# Fitting a minibinder to an RNA 2',3'-cyclic phosphodiesterase

The target, an RNA 2',3'-cyclic phosphodiesterase from Pseudomonas, presents a site where arginines and histidines lie among aromatic and aliphatic side chains. A binder must cover the oily surfaces without stranding the polar groups beside them. All structures and outcomes here are computed predictions, not laboratory measurements.

Target sequence: MNSPHLRLFFALPCPPQLAAQIATWRESLGIEGQPVMPADLHVTLAFLGQQPLDKLPLLERMAAGLQIARFHLQLDQLQQWHSGLLVLTPSQPPEALLHLQRELQRHLLAAGLPVDARPFRPHLTLLRRGHTSVVPAEPCFAWTAEEWGLLASEPRSVSSRYRLLQAWPLLRHSDS

Starting binder, 71 residues in three helices: MEFEIDEEEFEKFFEEAWKYLEERGSDNADAVEEFLSKYIKKLVKKKKNYSDDELKALERQFYMYLYQFFF

Each mutant is made from and compared with the parent, the best design so far.

## F70L

Problem: Which way does predicted affinity move with F70L?

Solution: Downward. Binder Phe70, in helix 3, hydrogen-bonds through its backbone to target Arg128. Leucine has the same backbone, yet the mutant cannot be placed reliably, so the contacts leave the loss unexplained.

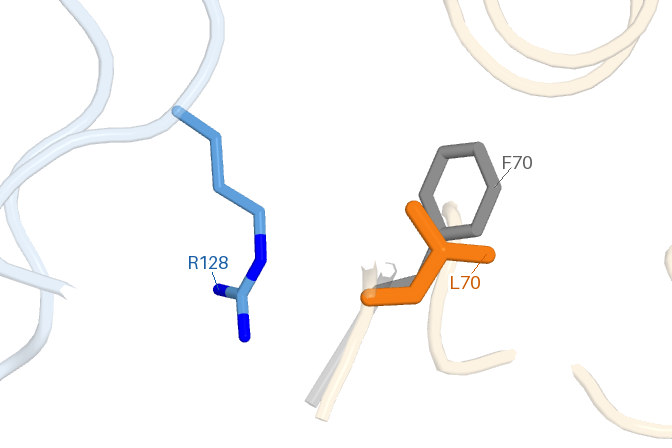
F70L beside target Arg128, with the old side chain gray, the new one orange and target residues blue. Here and below, any dashes link polar atoms that lie close in one sampled model; the text follows the consensus of the predictions, so the two can differ.

## F69D

Problem: Is F69D worth synthesizing for tighter binding?

Solution: No, it is predicted to bind worse. Binder Phe69, in helix 3, rests against target Leu85. Trading its ring for a charge plausibly costs that hydrophobic contact, though the mutant's position is uncertain.

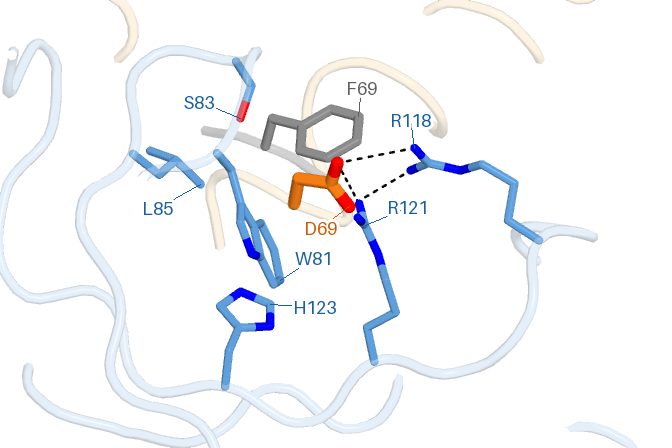
F69D near target Trp81, Leu85, Arg118 and Arg121.

## D27E/R60A/Y63F

Problem: Does D27E/R60A/Y63F make the binder stickier?

Solution: No, less sticky in the prediction. The binder's loop residue Asp27 touches target Arg161, while Arg60 and Tyr63 in helix 3 lie against target Pro114 and Phe47, respectively. No dependable complex emerges, and no single replacement can be blamed.

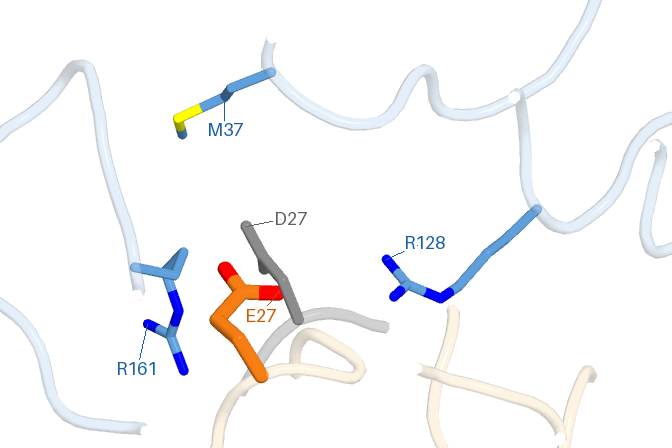
D27E near target Met37, Arg128 and Arg161, with the mutant laid onto the parent's pose.

## F71L

Problem: Where does F71L take the predicted affinity?

Solution: Down. The binder's terminal Phe71 nestles among target Arg7, Phe9, Phe47, Ser153 and Tyr162. Leucine may fill that space less well in this parent, but there is no trustworthy pose to check.

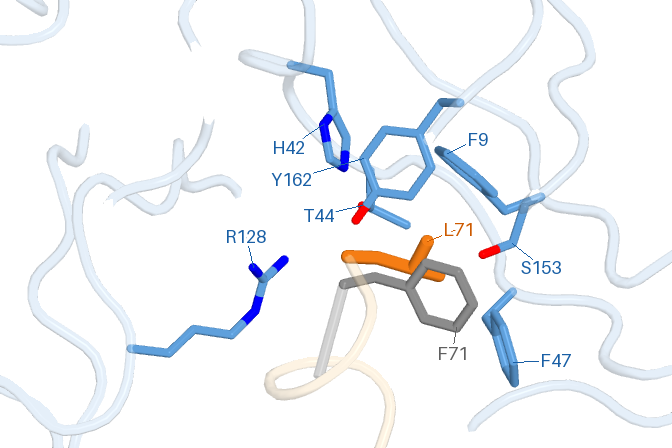
F71L among target Phe9, Phe47, Ser153 and Tyr162.

## Y65S

Problem: Does Y65S merit synthesis?

Solution: No, weaker binding is expected. Binder Tyr65, in helix 3, leans on target Arg118. Serine offers far less surface, which may matter here, although the modelled docking is too uncertain to tell. The starting design remains the parent.

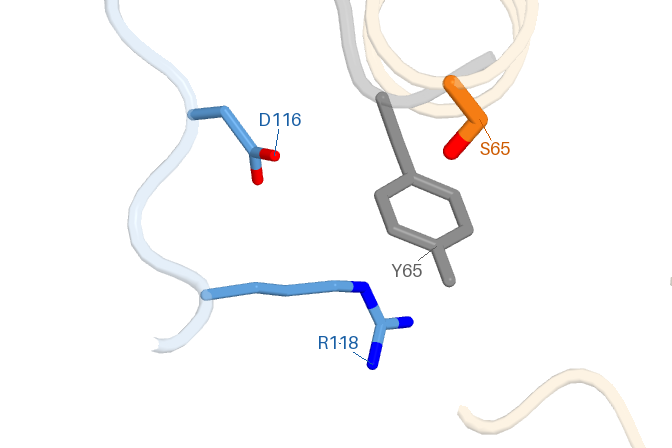
Y65S near target Asp116 and Arg118, with the mutant laid onto the parent's pose.

## M64I/Y65S/F69D

Problem: Is the binder stickier with M64I/Y65S/F69D?

Solution: Yes, it is predicted to be stickier and becomes the parent. The pose shifts. Binder Ile64 keeps methionine's contacts with target Phe47 and Pro114 and adds Val115 and Asp116. Binder Ser65 hydrogen-bonds to target Asp116 and Arg118.

Binder Asp69 leaves target Leu85 behind, forming salt bridges with Arg118 and Arg121 and a hydrogen bond to His82, despite the like charge of nearby Asp116. Y65S and F69D each lose alone, so the replacements appear to depend on one another, perhaps through the new pose.

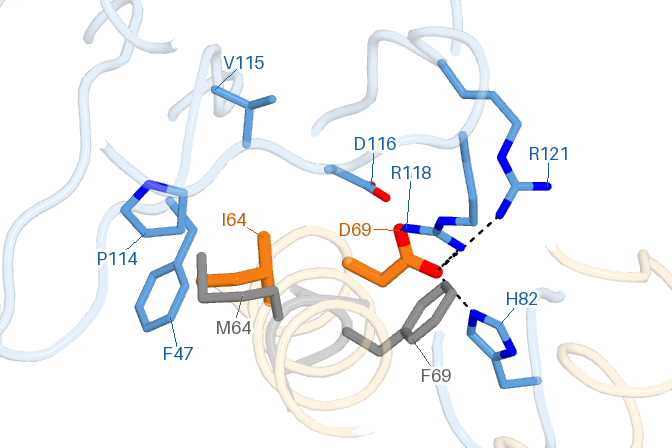
F69D and M64I with target Phe47, His82, Pro114, Arg118 and Arg121.

## F71L on the new parent

Problem: Which way does predicted affinity move with F71L now?

Solution: Upward, and the replacement is carried forward. Binder Leu71 gives up the ring's contacts with target Arg7 and Ser153 but retains Phe9, Phe47 and Tyr162. Its backbone keeps a hydrogen bond to target His42 and exchanges Thr44 for Thr125 and Arg128. The smaller side chain may let the terminus settle better in the shifted pose, which could explain the reversal.

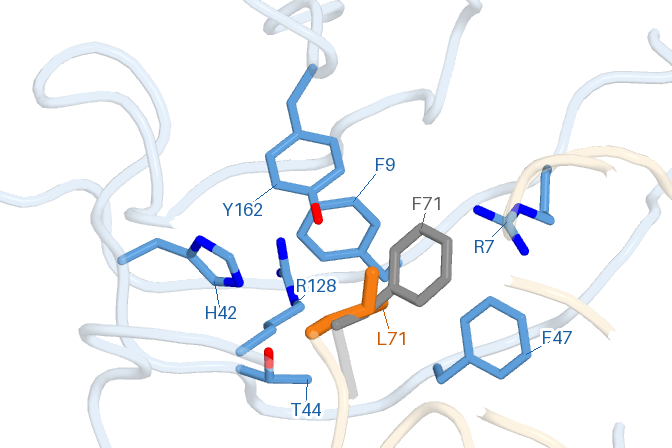
F71L among target Phe9, His42, Phe47, Arg128 and Tyr162.

## W18Y/I64L/F70T

Problem: Is W18Y/I64L/F70T worth making?

Solution: Probably not; predicted binding is about unchanged. In binder helix 1, Trp18 spans target Gly84, Leu85, Arg128 and Arg129, whereas tyrosine meets His82 instead. Binder Leu64 reproduces isoleucine's contacts, and Thr70 touches target Leu85 while preserving the backbone bond to Arg128. The set is tolerated, though gains and losses could cancel.

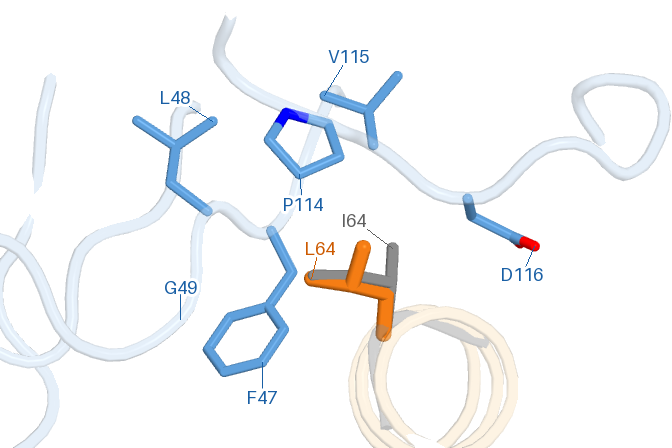
I64L against target Phe47, Pro114, Val115 and Asp116.

## F70L on the current parent

Problem: Does F70L add stickiness this time?

Solution: No, the two are modelled as about equally sticky. Binder Leu70 loses the ring's packing against target Arg128 but keeps the backbone hydrogen bond. The ring seems dispensable in this parent, unlike in the starting design.

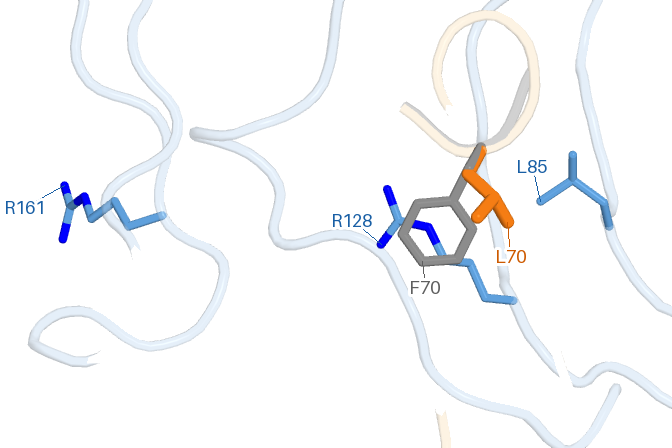
F70L near target Leu85, Arg128 and Arg161.

## F10I/D27E/I64Q

Problem: What happens to predicted affinity with F10I/D27E/I64Q?

Solution: It falls sharply. In the parent, helix 1's Phe10 touches target His82 and Arg118, Asp27 touches target Pro155, and Ile64 covers the target's Phe47 patch. The mutant has no credible docked position. Polar glutamine may suit a patch that accepts methionine, isoleucine and leucine poorly, but either other replacement could be responsible.

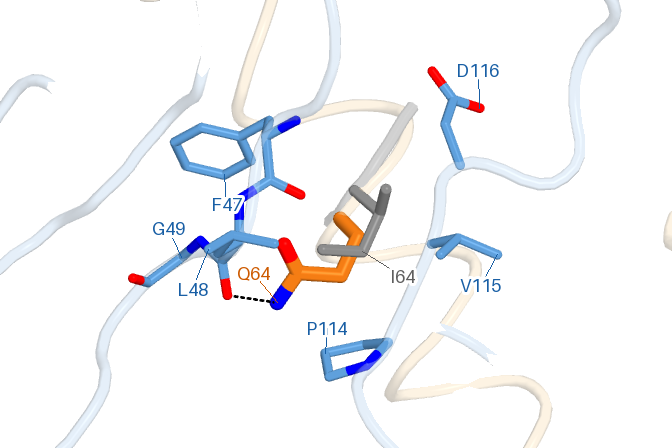
I64Q near target Phe47, Pro114 and Val115.

## A29I

Problem: Would A29I repay synthesis?

Solution: Probably not; computed binding holds steady. Binder Ala29, in helix 2, only grazes target Gln50, and isoleucine merely brushes target Arg7. The added bulk apparently finds little to grip.

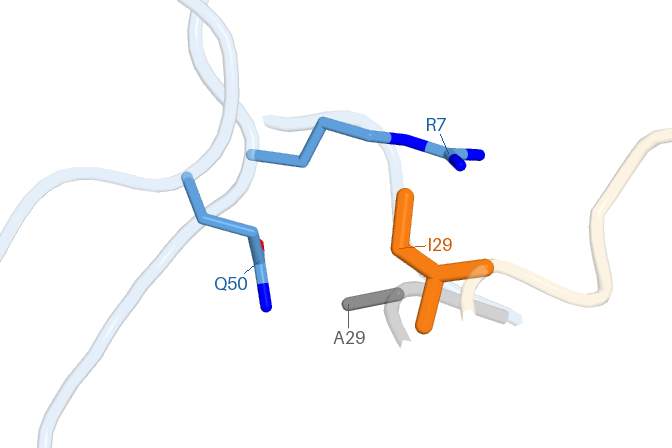
A29I near target Arg7 and Gln50.

## E22L

Problem: Does E22L make a stickier binder?

Solution: No, predicted stickiness is much the same. Binder Glu22, in helix 1, forms a salt bridge with target Arg129 and a hydrogen bond to Gln34; leucine lies against Arg128 instead. Binder Trp18 gains contacts with target His82 and Ser83, while binder Phe10 and Glu11 lose their hold on His82. These exchanges may roughly balance.

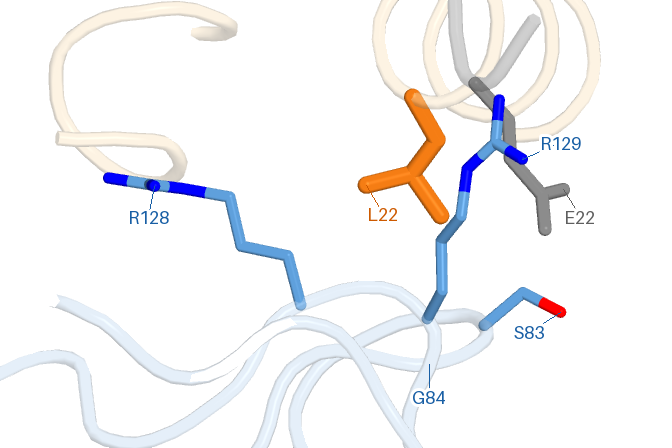
E22L near target Arg128 and Arg129, with the parent laid onto the mutant's pose.

## D69S

Problem: In which direction does D69S send predicted affinity?

Solution: Steeply downward. Binder Ser69 keeps the backbone bond to target His123 and hydrogen-bonds to Arg118, but both salt bridges disappear, along with the Trp81 and His82 contacts. This lone replacement suggests that, in the shifted pose, the paired arginines need a negative charge for which a hydroxyl cannot substitute.

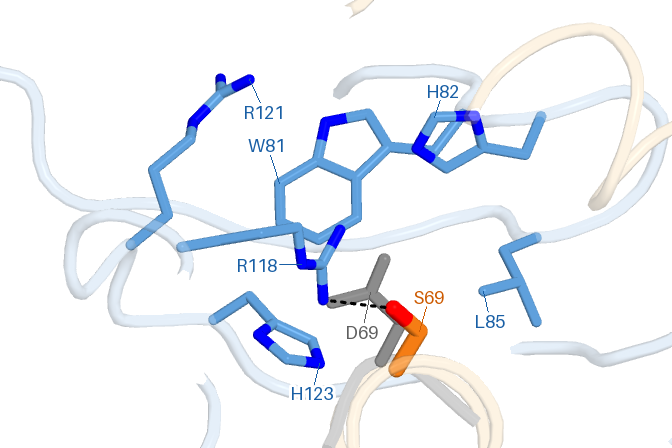
D69S among target Trp81, His82, Arg118 and Arg121.

## A17F/Q68N

Problem: Is A17F/Q68N a candidate for synthesis?

Solution: Yes, tighter binding is predicted, and it becomes the parent. In helix 3, binder Gln68 hydrogen-bonds to the backbone of target Leu45 and Phe47. The shorter asparagine keeps the Phe47 bond and exchanges Leu45 for Asp116. Elsewhere, binder Asp27 gains a salt bridge with target Arg7.

Binder position 17, in helix 1, has no lasting target contact as either residue, so any effect there is probably indirect. Neither replacement is tested alone, so neither can claim the gain.

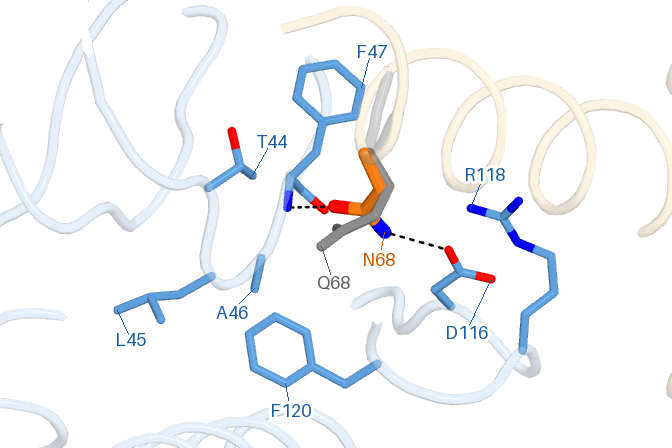
Q68N near target Leu45, Phe47 and Asp116.

## A31L/Y67M

Problem: Is A31L/Y67M any stickier?

Solution: No, about equally sticky by prediction. Binder position 31, in helix 2, stays clear of the target. In helix 3, methionine retains Tyr67's contact with target Phe47 but loses the packing and hydrogen bond with Arg7. Binder Asp27 also releases Arg7, while Ile5 newly touches target Arg118. Such additions may offset the losses.

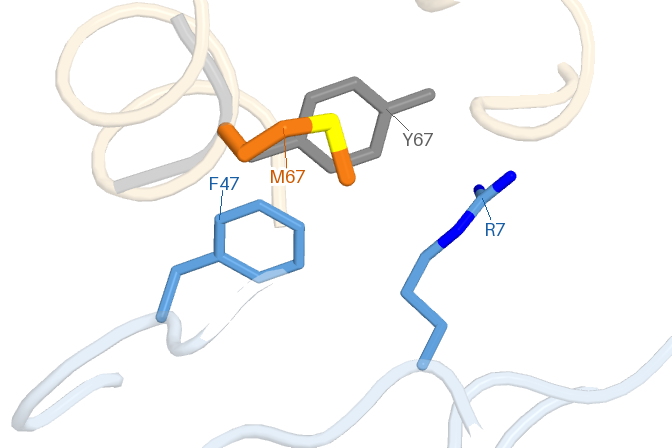
Y67M beside target Arg7 and Phe47.

## What this target wants from a binder

The best design carries A17F/M64I/Y65S/Q68N/F69D/F71L. It is predicted to bind far better than the start, with a confidently modelled interface.

Final sequence: MEFEIDEEEFEKFFEEFWKYLEERGSDNADAVEEFLSKYIKKLVKKKKNYSDDELKALERQFYISLYNDFL

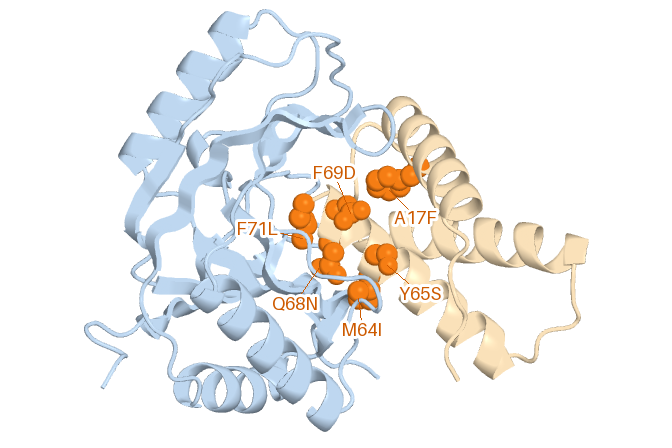
The final complex, with the target pale blue, the binder pale orange and side chains that differ from the start as orange spheres.

The predictions favor an interface carried by the binder's third helix and terminus. The clearest preference is for aspartate at binder position 69, facing target Arg118 and Arg121. Around it, they favor an aliphatic residue at 64 against target Phe47 and Pro114, and leucine at 71 against target Phe9, Phe47 and Tyr162. Short polar side chains at 65 and 68 reach target Asp116, though their benefit appears only in combinations.

Binder positions 22, 29 and 70 tolerate the single replacements tried in the shifted pose, without predicted gain. The results argue against removing the charge at 69 and, less certainly, against a polar residue at 64. They also warn against judging a replacement apart from its neighbours: Y65S, F69D and F71L each lower predicted binding in the starting design, yet all belong to the best one.